The target is peroxiredoxin from Methylacidiphilum.

Target sequence: MIKILTFILTVSRQSSRYQQFLEKLFFYHNQGYQIYIFCLDEGVKEIESLATLAEGVHVLGCAYANQARSLPVIEKATYGGLGLLADLIFGSDLIMAF

Starting binder: SEEEWHEVLKEFVKFLIASSDGAVYTKEEAVNKMIEALKAYQEENGIDSKEINSRIEYLEERLKKQ

Folding the sequences together gives this model.
Amino acid sequence: MIKILTFILTVSRQSSRYQQFLEKLFFYHNQGYQIYIFCLDEGVKEIESLATLAEGVHVLGCAYANQARSLPVIEKATYGGLGLLADLIFGSDLIMAF
Amino acid sequence: SEEEWHEVLKEFVKFLIASSDGAVYTKEEAVNKMIEALKAYQEENGIDSKEINSRIEYLEERLKKQ
């Protein structure tokens, strides 16, 4: 039975919370969780690097935050807002925010 | 309205981070926080938006079906 963990990420690698996020990400990924990362605010800066991190790690982003920062749209990522995040949460076993 | 949704999203995540120091949420707990954020946004700004009310009703109904 595959468990699904969704991270909500608000910070970039410039924040000490990003390292805490990565530690939890790798911990649960190593336990066999499918990982989804919904990025907003400064977290959208990390979409490109996270999108190619590992098998079973899926990246999504806040379209508004991405556009406000003039960041490119990454082909492997899914973009949306509150509705997309709500759907993701309903599909998840666990949720963590950073 | 797009700015409105963005502000609610920020409030929702703020509720999650502020109420948990490394806590892990179930989907029910996270959705209830999202409903709380939608209601708080309307109350704080003195608005009665059909779009926000519809979102709250949708989330509440979907939780009942869990």
């Amino acid at each position: 039975m595959i468990k699904i963990l969704t991270f909500i990420l608000t910070v970039s690698r410039q924040s000490s919370r990003y390292q805490q996020f990565l530690e939890k990400l790798f911990f649960y990924h190593n336990q066999g969780y499918q990982i989804y990362i919904f990025c907003l605010d400064e977290g959208v800066k990390e979409i490109e690097s996270l999108a190619t991190l590992a098998e079973g790690v899926h990246v999504l982003g806040c379209a508004y935050a991405n556009q406000a920062r003039s960041l490119p749209v990454i082909e492997k990522a899914t973009y949306g807002g509150l509705g997309l995040l709500a759907d993701l949460i309903f599909g998840s076993d666990l949720i963590m925010a950073f | 309205s797009e700015e409105e949704w963005h502000e609610v999203l920020k409030e929702f995540v703020k509720f999650l981070i502020a109420s948990s120091d490394g806590a892990v949420y179930t989907k029910e707990e996270a959705v209830n926080k999202m409903i709380e954020a939608l209601k708080a946004y309307q109350e704080e700004n003195g608005i009665d938006s059909k779009e926000i009310n519809s979102r709250i009703e949708y989330l509440e109904e979907r939780l009942k079906k869990q």

All structures and binding outcomes here are predicted by computation, not measured.

Problem. With the starting binder as the reference, is the variant carrying E3->Q, Y25->F, L38->V and L63->F a stronger binder?

Solution. No, it is predicted to be far weaker. Binder Q3 gains a hydrogen bond to target Y64, F25 keeps the backbone bond to target I95, and F63 still meets target F90. V38 gives up a faint contact with target L82, which hardly explains so large a drop.

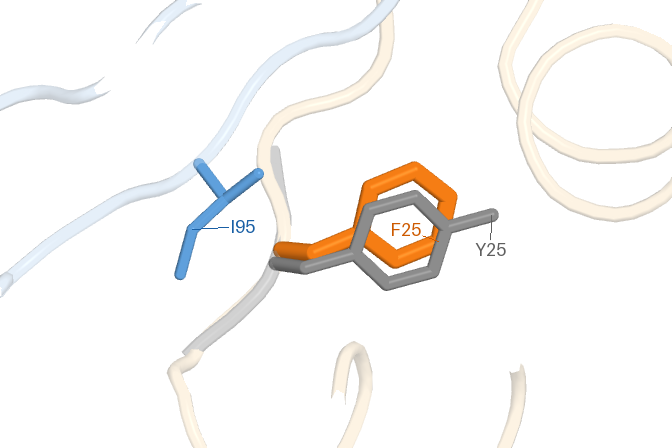
Y25->F beside target I95, with the old side chain gray, the new one orange and the target blue. Only one of the repeated predictions is pictured each time, with dashes for its possible hydrogen bonds; a bond that most other predictions lack is treated as absent in the text.

Problem. Would E2->H, E3->D, F12->V and K27->E tighten or loosen the grip?

Solution. Loosen it greatly, the prediction says. Binder F12 reaches target I8, L85 and I89, while the smaller valine meets only L82. E27 loses target I89 and the hydrogen bond to the S92 backbone, and H2 leaves target Y64. Thinner hydrophobic coverage probably contributes.

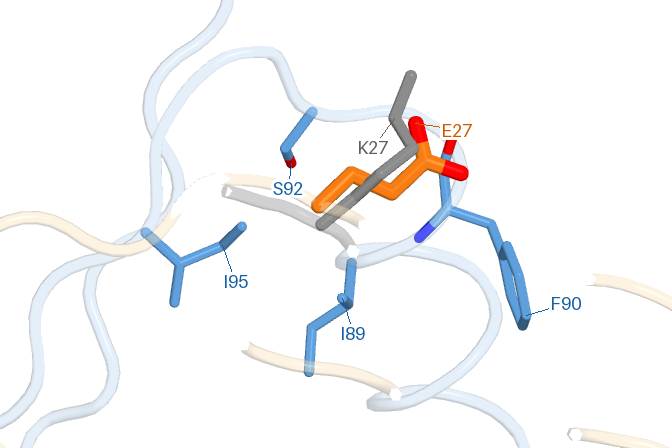
K27->E with target I89, F90, S92 and I95.

Problem. After L9->E and R62->N, does the binder attach better than before?

Solution. No, its modelled attachment is much poorer. Binder E9 puts a carboxylate against target L40 and C62 and loses L82, while N62 drops the salt bridge to target D87. Either burying a charge or breaking an ion pair could be costly.

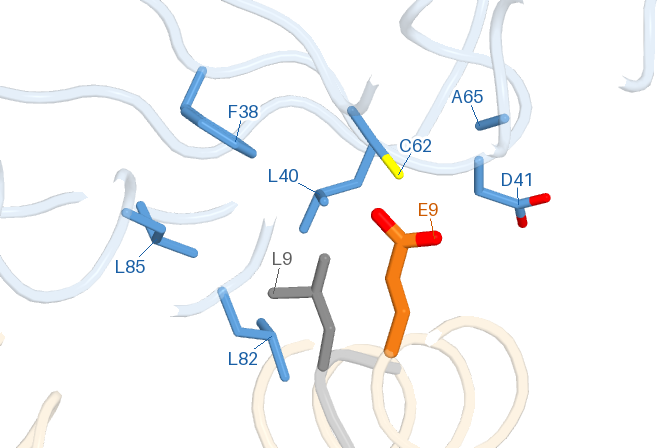
L9->E amid target F38, L40, C62 and L82.

Problem. If we make R55->A and R62->Q, do we lose affinity?

Solution. Yes, predicted affinity falls sharply. Binder position 55 has little contact either way. Q62 stays against target F90 but, being neutral, cannot form a salt bridge with D87, making it the likelier cause. Binder M34 and L59 also lose target A86 and F90, respectively.

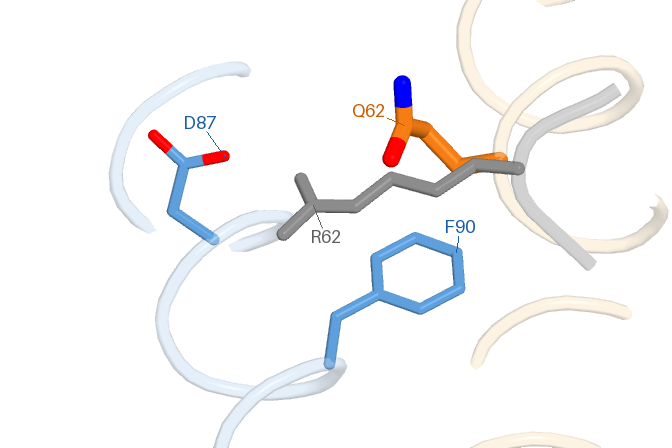
R62->Q beside target D87 and F90.

Problem. True or false: relative to the reference, H6->Y would favor binding.

Solution. True, as computed. On the binder's first helix, histidine meets only target Y64, whereas tyrosine also covers C62 and A65. The larger ring seems to fill this patch better. This variant becomes the reference.

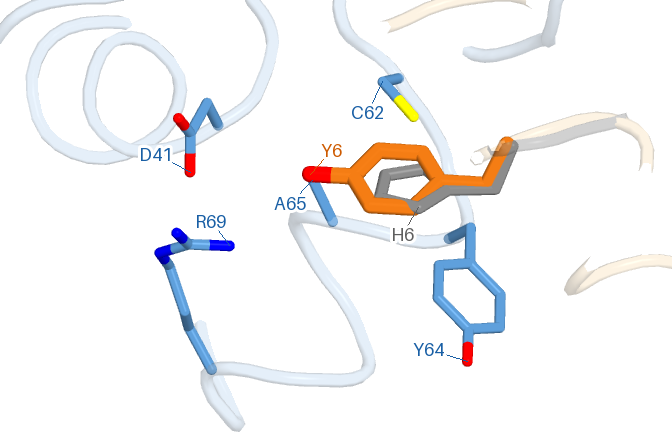
H6->Y near target D41, C62, Y64 and A65.

Problem. Describe how the V31->E variant binds compared with the reference.

Solution. It is predicted to bind far more weakly. Valine, on the binder's second helix, rests against target F90; glutamate only grazes A86, I89 and F90. Binder L59 and Q66 lose F90 too, suggesting that the charge disturbs the whole cluster around that ring.

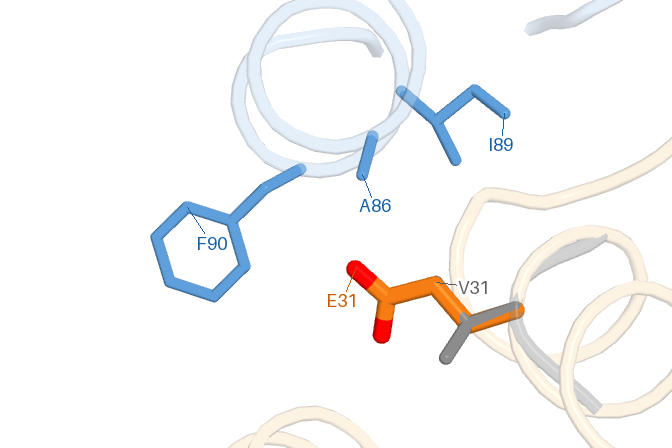
V31->E facing target A86, I89 and F90.

Problem. Is the variant with Y6->F and Y25->W a stronger binder?

Solution. No, it is expected to be much weaker. Binder F6 keeps the tyrosine's contacts and adds target D41, and W25 retains the backbone bond to target I95. Binder L9 loses target F38. The missing hydroxyl or the bulky indole may matter, but the contacts do not settle it.

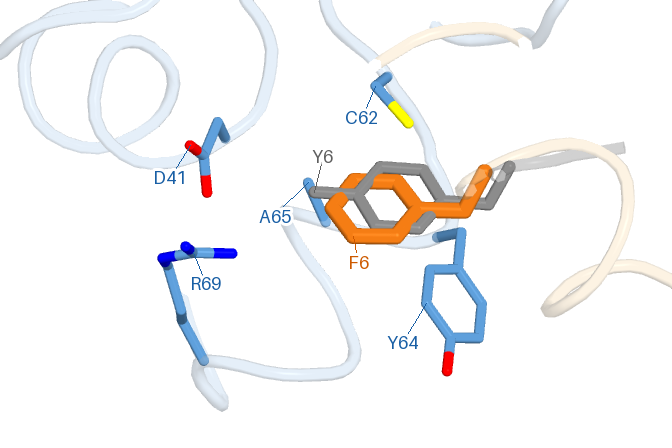
Y6->F near target D41, C62, Y64 and A65.

Problem. Would L9->F and K27->L tighten or loosen the grip?

Solution. Loosen it severely in the prediction, which no longer places the binder reliably. In the reference, binder L9 nestles among target F38, L40, C62 and L82, and K27 hydrogen-bonds to the target F90 backbone. A ring might crowd the first site, and leucine lacks lysine's donor group, but both explanations are tentative.

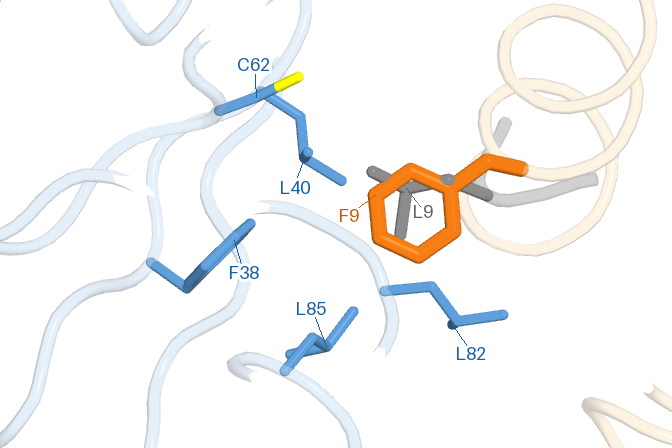
L9->F with target F38, L40, C62 and L82.

Problem. After E2->K, does the binder attach better?

Solution. No, predicted attachment is about as before. Both side chains lie against target Y64, so charge seems unimportant at this tip of the binder. The change is not kept.

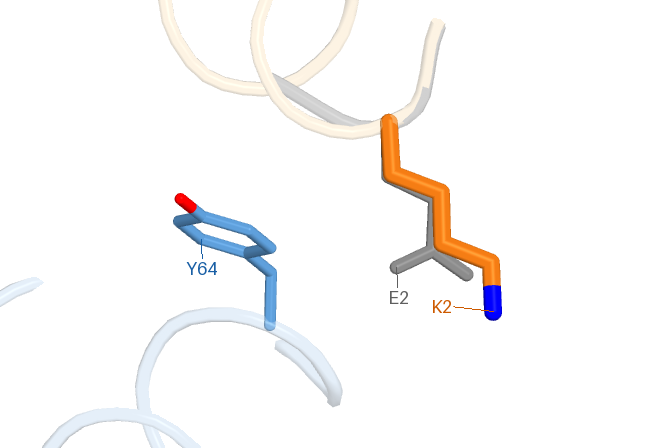
E2->K beside target Y64.

Problem. If we make A30->M, R55->L, Y58->N and R62->Y, do we lose affinity?

Solution. Yes, computed affinity falls steeply. Binder M30 reaches only the target residues alanine already meets, I89 and I95, and L55 gains target L82. Target D87, however, loses its salt bridge from binder position 62 and its light contact with 58. That loss, or crowding at 30, may be responsible.

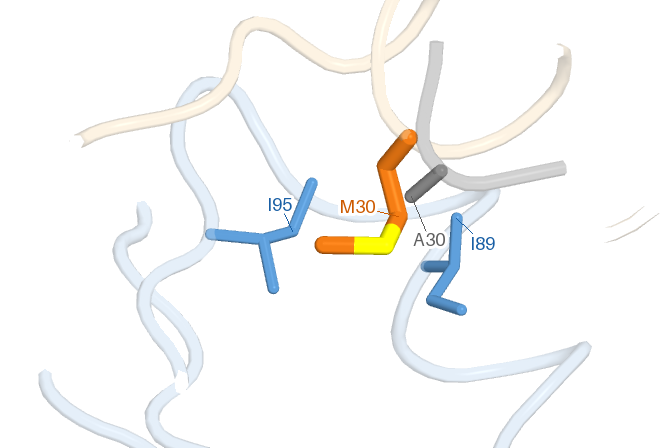
A30->M against target I89 and I95.

Problem. True or false: A18->S with R55->F would favor binding.

Solution. True, by prediction. Binder position 18 stays clear of the target. On the third helix, R55 merely brushes target G83, whereas phenylalanine covers L82 and G83, and nearby binder Y58 gains a hydrogen bond to target D87. The ring probably helps by lying over the exposed glycine, though it is not tested alone. Both changes enter the reference.

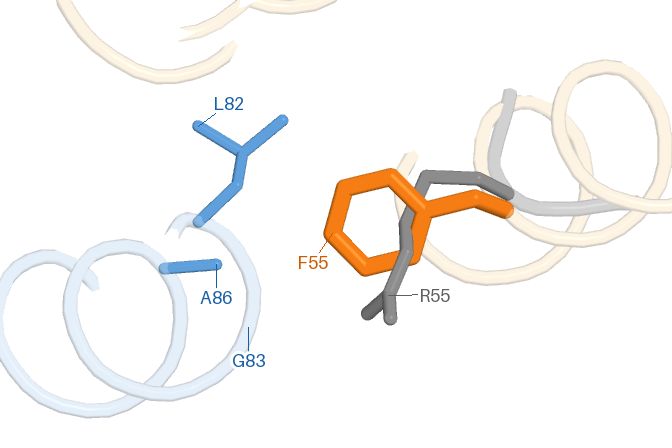
R55->F over target L82, G83 and A86.

Problem. Describe how the variant with I17->E, V24->L, E29->Q and Q66->D binds compared with the reference.

Solution. Its modelled binding is far weaker. Binder E17 trades contact with target A97 and F98 for a hydrogen bond to T10, and D66 nearly leaves target F90. L24 adds target Y28, while Q29 stays off the interface. The lost nonpolar contacts plausibly outweigh the gains.

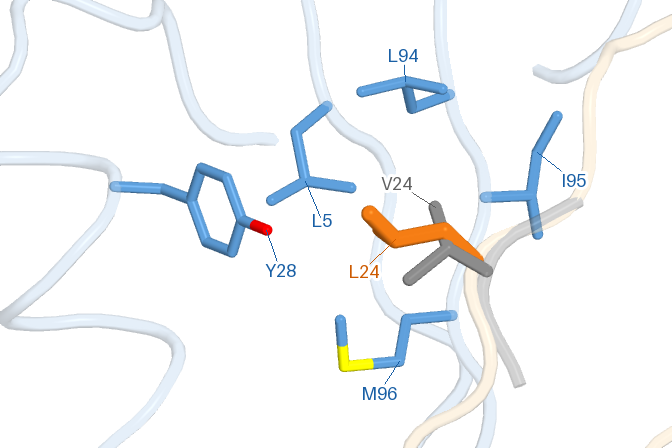
V24->L near target Y28, L94 and M96.

Problem. Is the variant with A30->L and M34->F a stronger binder?

Solution. No, it is predicted to be far weaker. Binder L30 gains no partners, and F34 keeps target L82 but loses A86. Binder L9 also loses target F38 and C62, and F12 loses I89, as though extra bulk on the second helix props the first away.

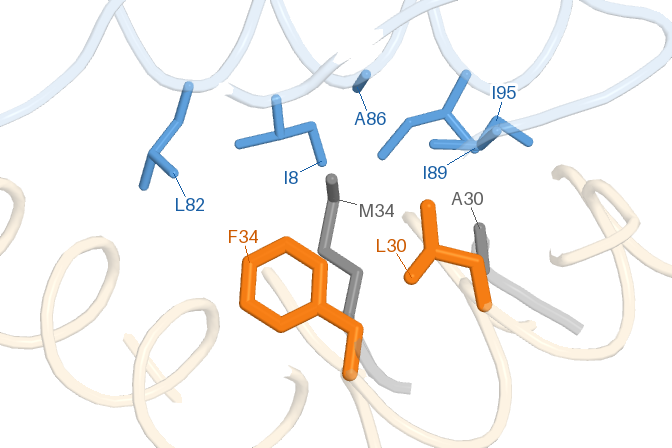
A30->L and M34->F with target L82, A86, I89 and I95.

Problem. Would E3->K, V8->A, I17->M and E60->K tighten or loosen the grip?

Solution. Tighten it, according to the prediction. Binder K3 keeps target Y64, M17 keeps A97 and F98, A8 withdraws from L82, and K60 lies off the interface. Binder Y6 loses target A65, and Y58 loses its bond to D87. The contacts leave the gain unexplained. All four changes enter the reference.

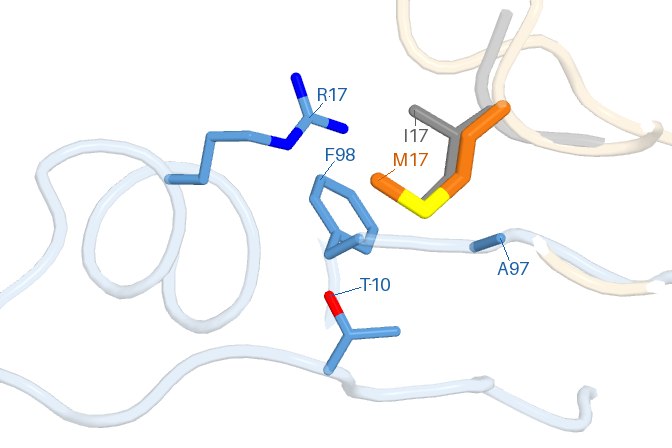
I17->M near target T10, R17, A97 and F98.

Problem. After V24->I, does the binder attach better?

Solution. No, it is expected to attach about as before. In this binder loop, both branched side chains touch target L94 and M96, so the extra carbon apparently adds little. The reference keeps valine.

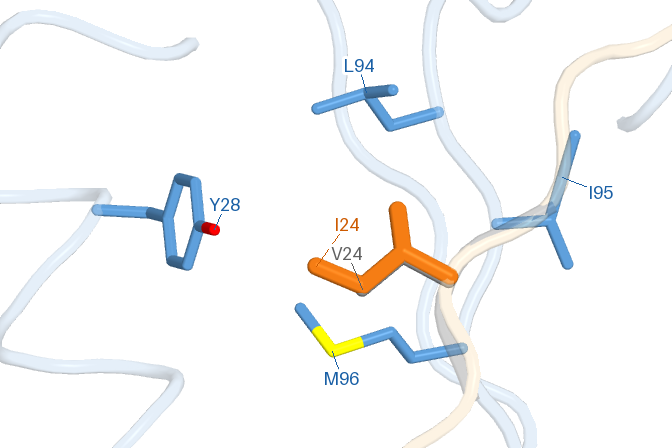
V24->I beside target L94 and M96.

Problem. If we make L9->Y, Y25->M, K27->R and R62->E, do we lose affinity?

Solution. Yes, predicted affinity drops heavily. Binder R27 gains bonds to target S92 and D93, and M25 preserves the backbone link to I95. But Y9 loses target F38, and E62 replaces the salt bridge with a like charge near target D87. A poor fit at 9 and repulsion at 62 are both plausible.

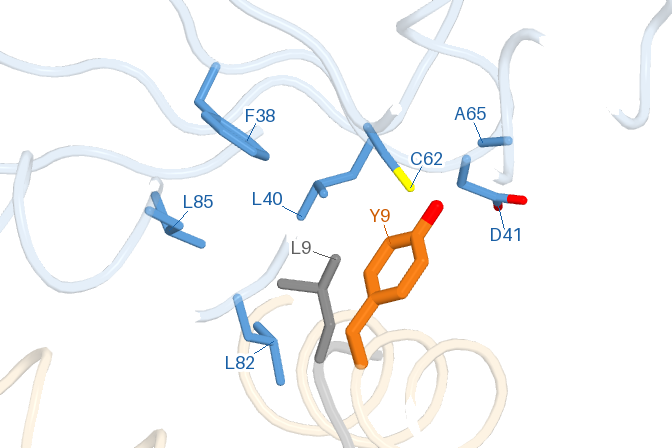
L9->Y amid target F38, L40, C62 and L82.

Problem. True or false: L38->T with K65->N would favor binding.

Solution. False; computed binding is essentially unaffected. Binder position 38 skims target L82 either way, and 65 makes no lasting contact. Binder F55 adds target A86 and Y58 regains its bond to D87, without evident benefit. Neither change is kept.

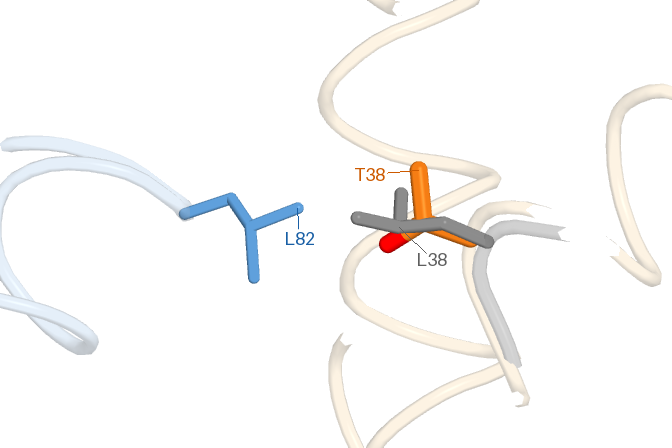
L38->T near target L82.

Problem. Describe how the L38->W variant binds compared with the reference.

Solution. It is predicted to bind much more weakly. Tryptophan makes fuller contact with target L82, and binder Y6 and K10 gain contacts at target D41. Yet binder L9 loses target F38 and C62, and A30 loses I89. The large ring at the rim seems to unseat more central residues.

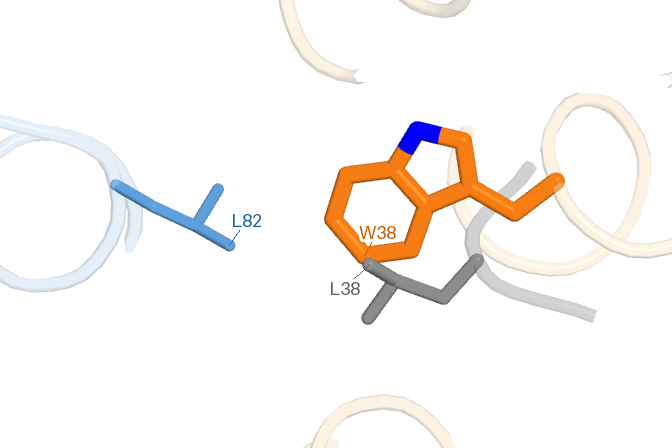
L38->W against target L82.

Problem. Is the variant with K10->R, M17->K, V24->I and Y41->F a stronger binder?

Solution. No, its predicted binding is about the same. Binder R10 forms a salt bridge with target D41, and K17 bonds to target T10 while, unlike the earlier glutamate, retaining A97 and F98, probably through its long carbon chain. I24 keeps the same partners and F41 stays off the target. The reference stands.

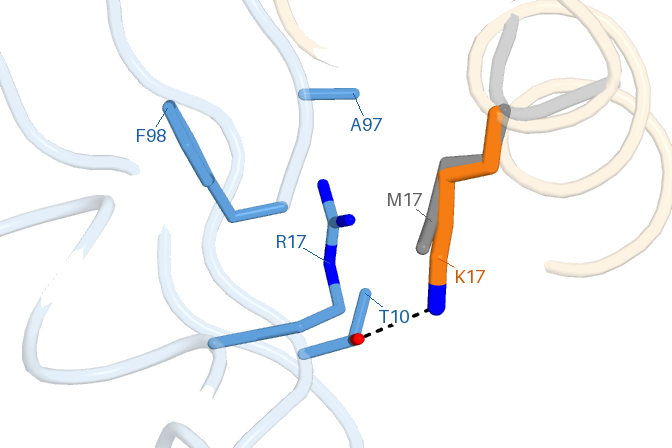
M17->K near target T10, R17, A97 and F98.

The best design carries E3->K, H6->Y, V8->A, I17->M, A18->S, R55->F and E60->K. It is predicted to bind far better than the start, with a confidently modelled interface.

Final binder: SEKEWYEALKEFVKFLMSSSDGAVYTKEEAVNKMIEALKAYQEENGIDSKEINSFIEYLKERLKKQ

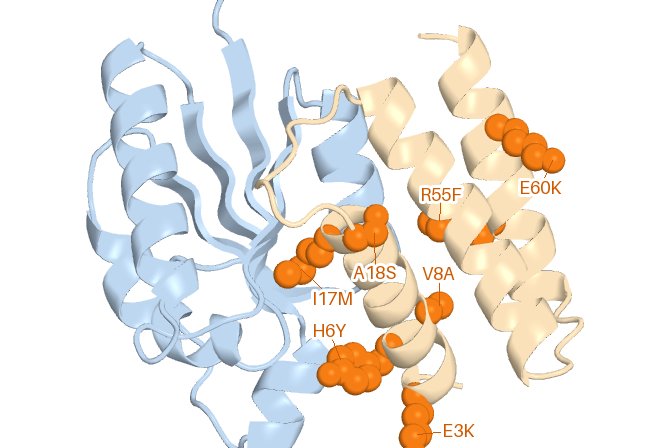
The final complex, with the target pale blue, the binder pale orange and side chains that differ from the start as orange spheres.

The predictions favor a closely fitted hydrophobic face. On the binder's first helix, that means tyrosine at 6 against target C62 and Y64, leucine at 9 among F38, L40, C62 and L82, phenylalanine at 12 on L85 and I89, and a side chain at 17 with enough nonpolar length to reach A97 and F98. In the loop, valine or isoleucine suits 24, and Y25 pairs its backbone with target I95.

On the other helices, the favored binder has small A30, flexible M34, aromatic F55 over target L82 and G83, and K27, V31, L59 and L63 around target F90. Arginine at 62 pairs with target D87; every variant replacing it fares much worse, though always alongside other changes.

The clearest things to avoid are glutamate at binder position 31 and tryptophan at 38. Combined changes also argue against acids or rings at 9 and extra bulk at 30 and 34. Added contacts and polar bonds alone do not ensure better predicted binding, especially when the hydrophobic center loses its fit.